# A minibinder against a RimJ/RimL family acetyltransferase

Our target is a RimJ/RimL family protein N-acetyltransferase from Jannaschia helgolandensis: MTLSGPVVSLRSITPGDAAFVHGLRSDPVLARHLHPVTGGIEGQVRWLKKAEIRGYYVIAGPTGDCGLLRLSNLCDAGFTWGSWLLHPAMKPRRAALESALMVYRIGFDLLGLPKATFDVRRANTAALAFHDRFGATRIGATETDILYRLTASDWNRAAPGLLAAQERIAV

We start from this 75-residue minibinder: MIKTVRYYAKENHVLKRLFDAVYARYGDEEKAFMDDFISQAFQNARAINAAVKTPRQREALREVQKVMIEFMRLN

The site centres on a helical stretch of the target carrying Arg105, Ile106, Asp109, Leu110 and Leu111. Around it lie the N-terminal residues, loop residues such as Leu74 and Leu113, and the helical region from Trp155 to Leu163. The binder meets this surface mainly with its third and fourth helices.

Every structure and binding effect we discuss is a computer prediction, not a measurement. Each trial modifies the best design so far, which we call the parent sequence.

## Around the target's Asp109 and Leu110

We begin in the binder's third helix with Arg46→Val, and predicted affinity falls sharply. Arginine lies against the target's Asp109, forms a salt bridge with it and hydrogen-bonds to Asn156. Valine still touches Asp109, but a short hydrocarbon can make neither polar interaction, which probably explains the drop.

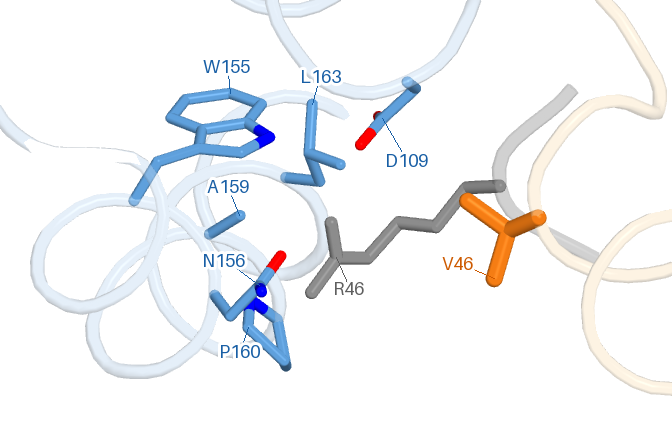
Arg46→Val near Asp109 and Asn156, with the old side chain gray, the new one orange and target residues blue. Dashes in these pictures mark polar contacts in a single prediction; the text counts only contacts that most of the models share.

With Ala41→Ser + Arg46→Leu, predicted affinity decreases. Leucine also rests on the target's Asp109 without pairing with its charge. Position 41 stays marginal, grazing the target's Thr2 instead of Leu110. Elsewhere, the binder's Ala45 and Arg62 lose contacts, so the missing salt bridge is only one suspect.

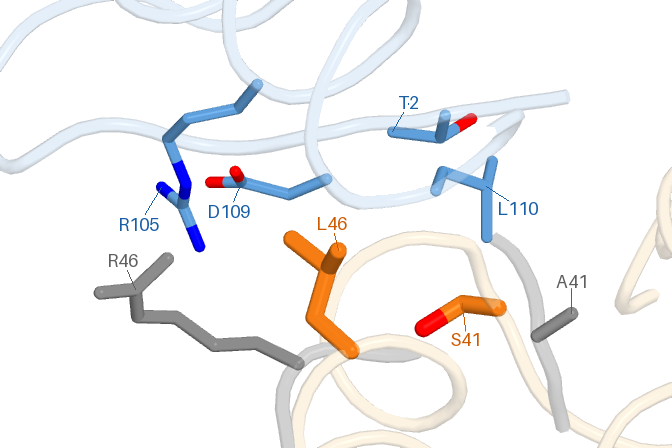
Ala41→Ser + Arg46→Leu near Thr2, Asp109 and Leu110, with the old binder laid onto the new pose.

Asn49→Leu + Gln65→Arg alters both helices, and predicted affinity falls. Leucine cannot reproduce asparagine's hydrogen bond to the target's Asp109 backbone. Arg65 reaches that backbone and Gly112 while keeping glutamine's contacts with Leu110 and Leu111, but the binder's Arg62 loses its bond to Leu111. The new contacts apparently do not make up for the losses.

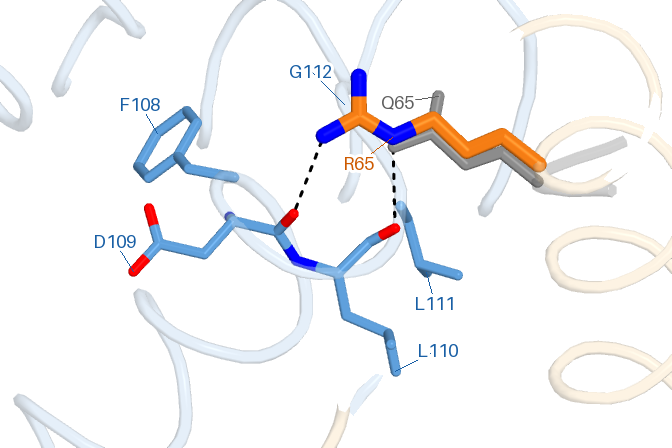
Gln65→Arg beside the target's Asp109, Leu110, Leu111 and Gly112.

Predicted affinity also decreases with Arg46→Ser. Serine hydrogen-bonds to the target's Asp109, and the binder's Arg62 gains a salt bridge to Asp76. Still, a small neutral hydroxyl seems a poor substitute for arginine's charge and its reach toward Asn156.

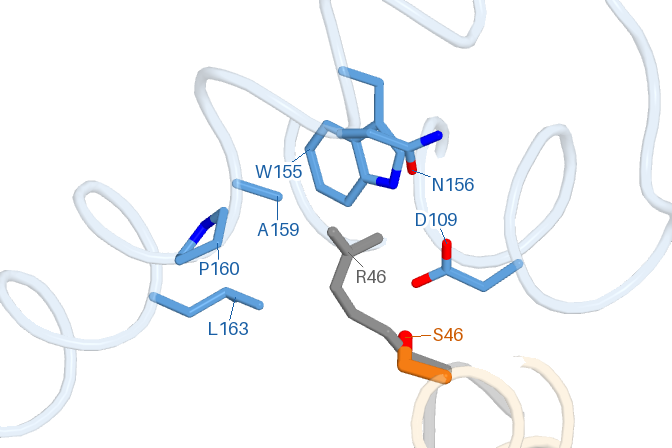
Arg46→Ser with the target's Asp109 and Asn156.

For Arg46→Pro, predicted affinity falls. Proline hardly reaches the target's Asp109, and the binder's Asn49 loses its hydrogen bond there. Besides lacking a charge, proline has no backbone NH, so it may disturb the helix.

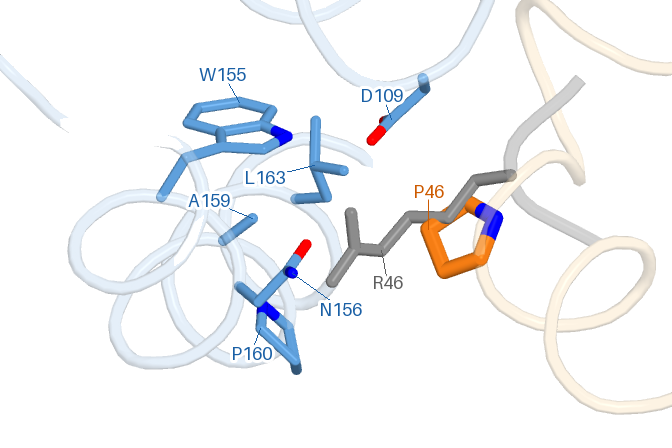
Arg46→Pro near the target's Asp109, Trp155 and Asn156.

Phe37→Tyr leaves predicted affinity about the same. Either ring, in the third helix, rests on the target's Leu110, and tyrosine adds a hydrogen bond to that residue's backbone. The bond may merely replace one with water. We keep phenylalanine.

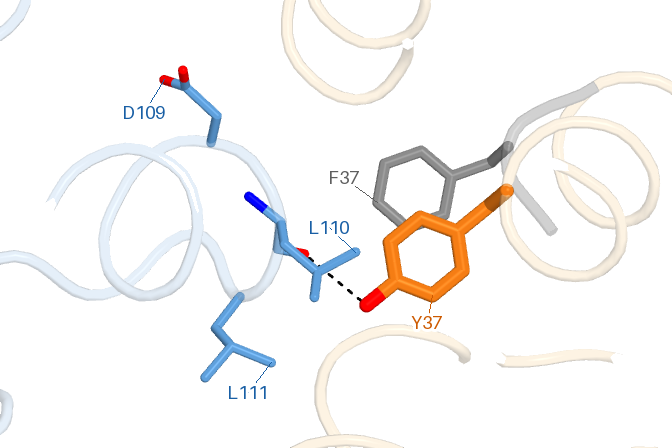
Phe37→Tyr beside the target's Leu110.

Under Phe37→Arg + Arg46→Asp, predicted affinity falls steeply. No reliable bound arrangement emerges, so we can only reason from the old contacts. One change removes the ring on the target's Leu110, and the other would put a negative charge opposite Asp109. Either could be costly.

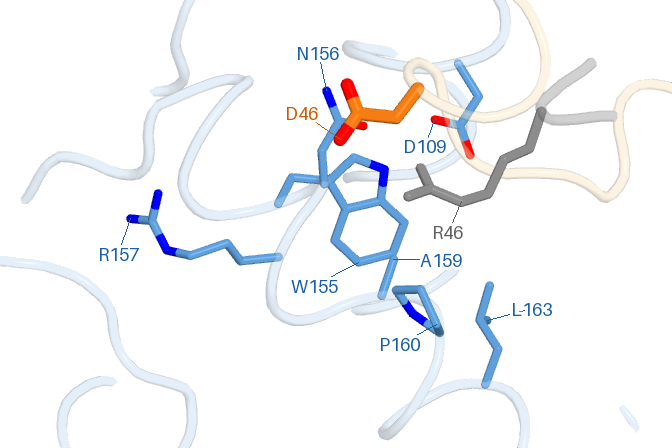
Arg46→Asp near Asp109 and Asn156, with the variant laid onto the earlier design's pose.

Arg46→Gln + Gln65→Tyr brings a large decrease in predicted affinity. Again the binder's placement is too uncertain to read contacts. Glutamine cannot form the salt bridge with the target's Asp109, and tyrosine may be too bulky where Gln65 meets Leu110 and Leu111. We cannot separate these possibilities.

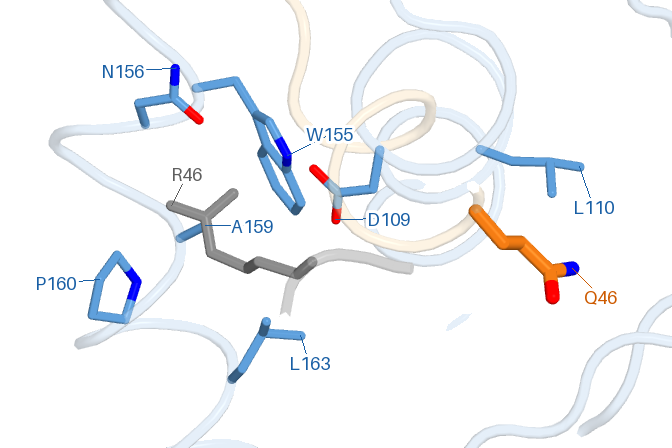
Arg46→Gln near Asp109, Leu110 and Asn156, with the variant laid onto the earlier design's pose.

Moving to the fourth helix, we try Arg62→Phe, and predicted affinity decreases. Arginine donates a hydrogen bond to the target's Leu111 backbone, whereas phenylalanine finds no lasting contact. This position seems to call for a long polar side chain.

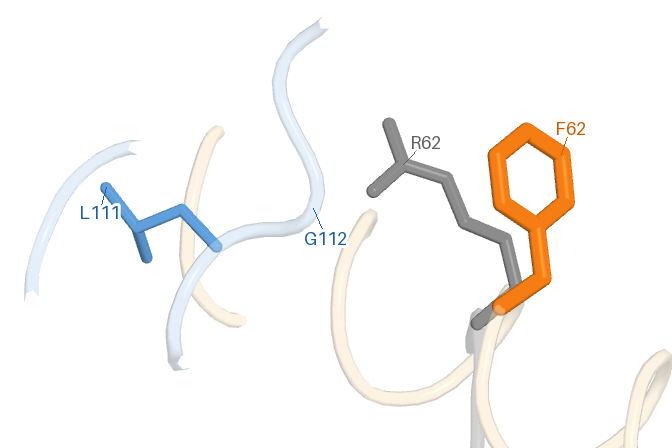
Arg62→Phe near the target's Leu111 and Gly112.

## The target's N-terminus and neighbouring loops

With Phe42→Tyr + Arg73→Lys, predicted affinity rises sharply. In the third helix, Phe42 touches the target's Met1, Leu3 and Leu110. Tyrosine leaves Met1 and adds packing against Met102, Arg105 and Ile106, keeping the backbone hydrogen bond to Arg105. In the fourth helix, lysine still lies against the target's Leu74 but lacks arginine's bond to its backbone.

The binder's Asp35 and Ile38 now meet Met1, while Phe37 leaves Leu110 and Arg46 trades Asn156 for Leu163. Broader packing around the ring is a plausible cause, though neither change is tested alone. Both enter the parent sequence.

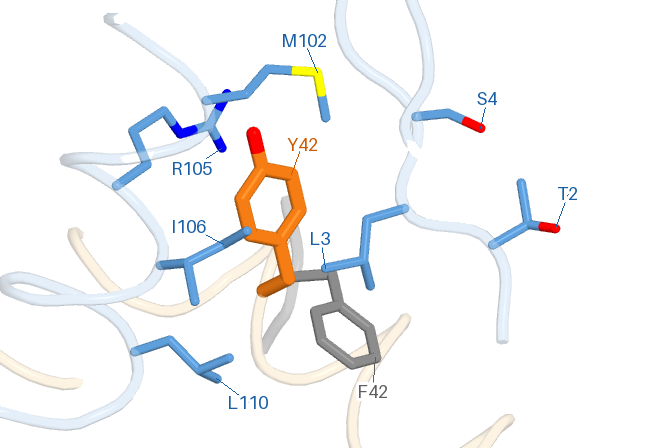
Phe42→Tyr among the target's Leu3, Met102, Arg105, Ile106 and Leu110.

Next comes the binder's own Leu74→Glu, and predicted affinity holds roughly steady. Near the end of the fourth helix, a backbone hydrogen bond to the target's Arg54 gives way to a salt bridge with it. A charge pair at the rim may gain little over contact with water. Leucine stays.

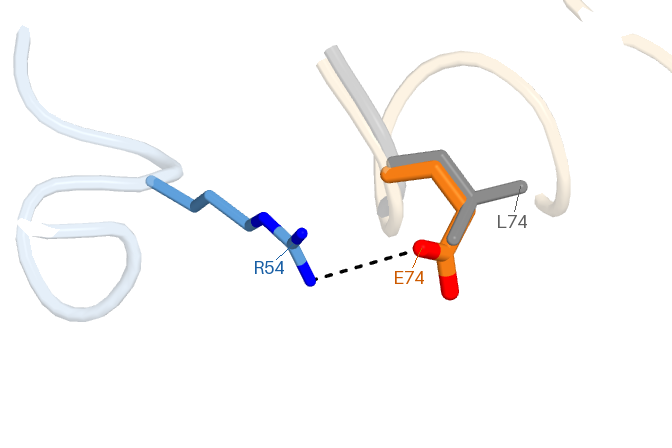
The binder's Leu74→Glu beside the target's Arg54.

Predicted affinity falls a long way with Gln65→Ser + Lys73→Arg. Serine retains the contacts with the target's Leu110 and Leu111, and position 73 stays on Leu74 while gaining a backbone hydrogen bond to Arg54. The binder's Asp35 and Ile38 leave Met1 and Arg46 leaves Leu163, although other contacts appear. The local contacts do not explain so large a decrease, and we cannot assign it to either change.

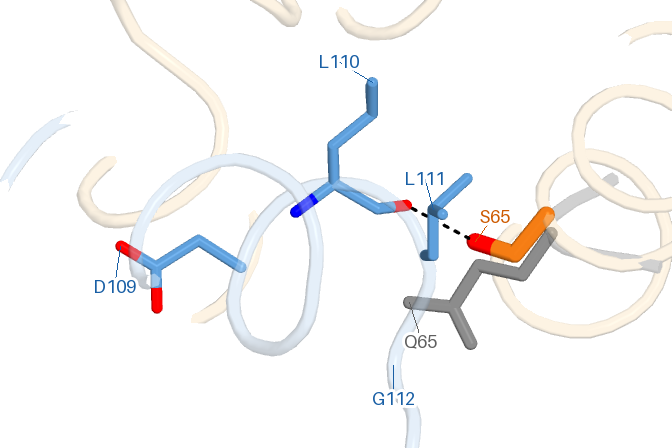
Gln65→Ser with the target's Leu110 and Leu111.

## Packing around the target's Met1, Leu110 and Leu111

For Met72→Asp, in the fourth helix, predicted affinity decreases greatly. Methionine nestles against the target's Met1 and Leu111, while aspartate touches Leu74 instead. The binder shifts, taking its Asp35 and Ile38 off Met1 and Tyr42 off Met102. A short, charged side chain probably fits badly among these hydrophobic neighbours.

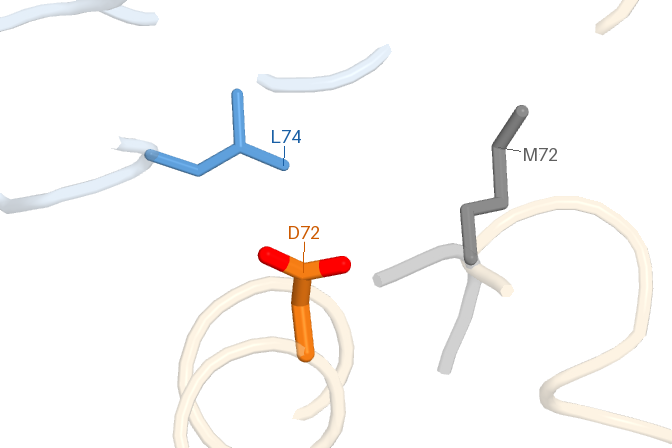
Met72→Asp near the target's Leu74, with the old binder laid onto the new pose.

One helical turn earlier, Met68→Leu makes predicted affinity rise. Both side chains rest on the target's Leu110, and the binder's Tyr42, Ala45 and Arg46 actually lose some packing, so the contacts do not explain the gain. Leucine favors helices and is less flexible, which might help. Leu68 joins the parent sequence.

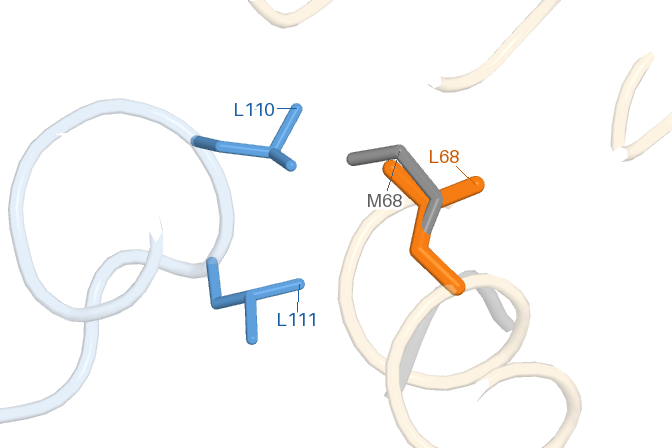
Met68→Leu beside the target's Leu110 and Leu111.

Back in the third helix, Ala41→Arg + Ala45→Gly makes predicted affinity fall sharply. We get no trustworthy model of the complex. In the parent sequence, Ala41 grazes the target's Leu110 and Ala45 sits against Asp109. Arginine may crowd the interface, while glycine removes a methyl group and may loosen the helix.

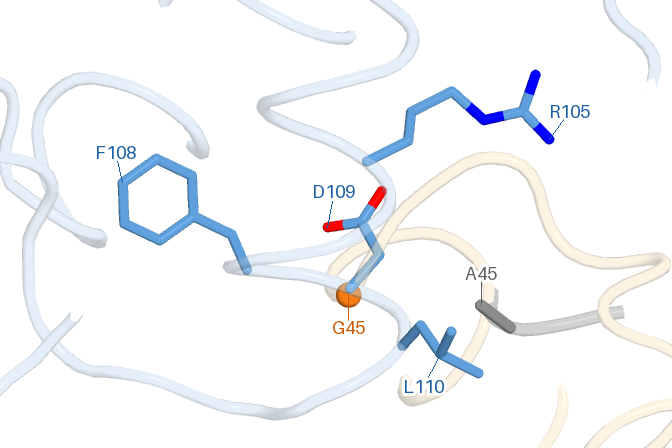
Ala45→Gly near Arg105, Asp109 and Leu110, with the variant laid onto the earlier design's pose.

Gln43→Asn has little effect on predicted affinity. The shorter amide gives up a hydrogen bond to the target's Ser4 backbone and just brushes Arg105, and the binder's Met72 loses contact with Met1. That hydrogen bond appears dispensable, but with nothing gained we keep glutamine.

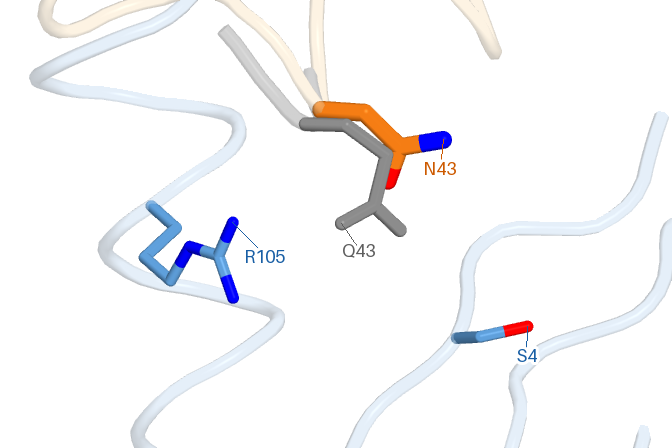
Gln43→Asn with the target's Ser4 and Arg105.

With Ala41→Asp, we see a large fall in predicted affinity. Alanine barely reaches the target's Leu110, whereas aspartate lies against Thr2. The binder's Asp35 and Ile38 leave Met1 and Ser39 loses its bond to the Thr2 backbone, although Phe37 and Tyr42 regain packing. Extra size or charge here may unsettle the fit around the target's N-terminus.

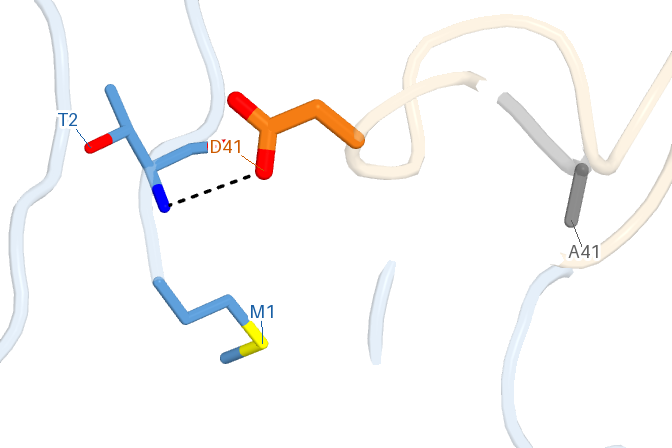
Ala41→Asp near Met1 and Thr2, with the old binder laid onto the new pose.

Predicted affinity decreases with Met72→Tyr. The ring keeps the target's Met1, reaches Tyr57, Leu71 and Leu74, and hydrogen-bonds to Tyr57. However, it gives up Leu111, while the binder's Asp35 leaves Met1 and Ile69 leaves Leu74. Aspartate also misses Leu111, so methionine's flexible fit may matter more than a wider set of contacts.

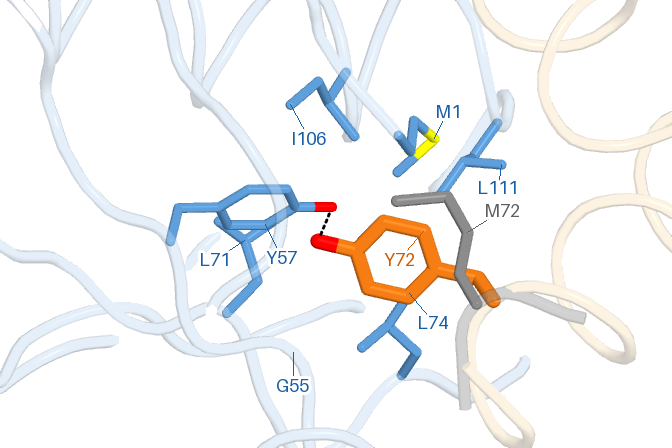
Met72→Tyr among the target's Met1, Tyr57, Leu71, Leu74 and Leu111.

## What this target wants from a binder

The best design carries Phe42→Tyr + Met68→Leu + Arg73→Lys, and its predicted affinity is far above that of the starting design.

Here is its sequence: MIKTVRYYAKENHVLKRLFDAVYARYGDEEKAFMDDFISQAYQNARAINAAVKTPRQREALREVQKVLIEFMKLN

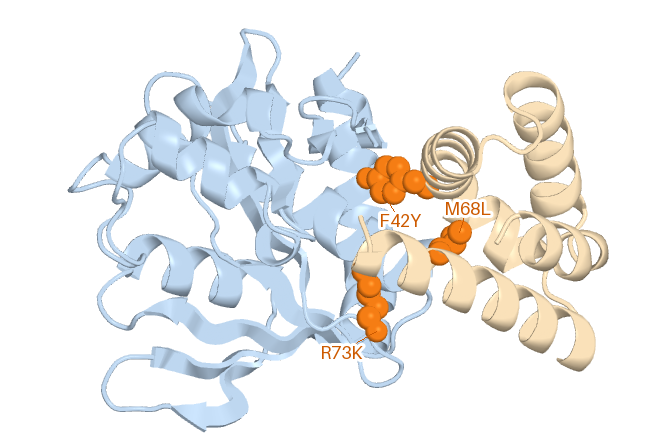
The whole final complex, with the target pale blue, the binder pale orange and side chains that differ from the start as orange spheres.

In this confidently modelled interface, the predictions favor a hydrophobic centre. The binder's Tyr42 lies against the target's Leu3, Met102, Arg105 and Ile106, though its benefit is seen only together with Lys73. Leu68 covers Leu110, Ile69 meets Leu74, Leu111 and Leu113, and a flexible Met72 spans Met1 and Leu111.

Around that centre, they favor well-placed polar groups. The binder's Arg46 pairs with the target's Asp109, and every design replacing it has lower predicted affinity. Arg62 reaches Asp76 and the Leu111 backbone. Asn49 and Gln65 also bond to the target's backbone and look worth keeping, although neither is changed alone.

The predictions favor keeping small alanines at binder positions 41 and 45, with only paired evidence for the latter. They argue against aspartate at 41 or 72, tyrosine at 72 and phenylalanine at 62. Positions 37, 43 and 74 tolerate the single changes we see, and an added hydrogen bond or salt bridge is no guarantee that predicted affinity rises.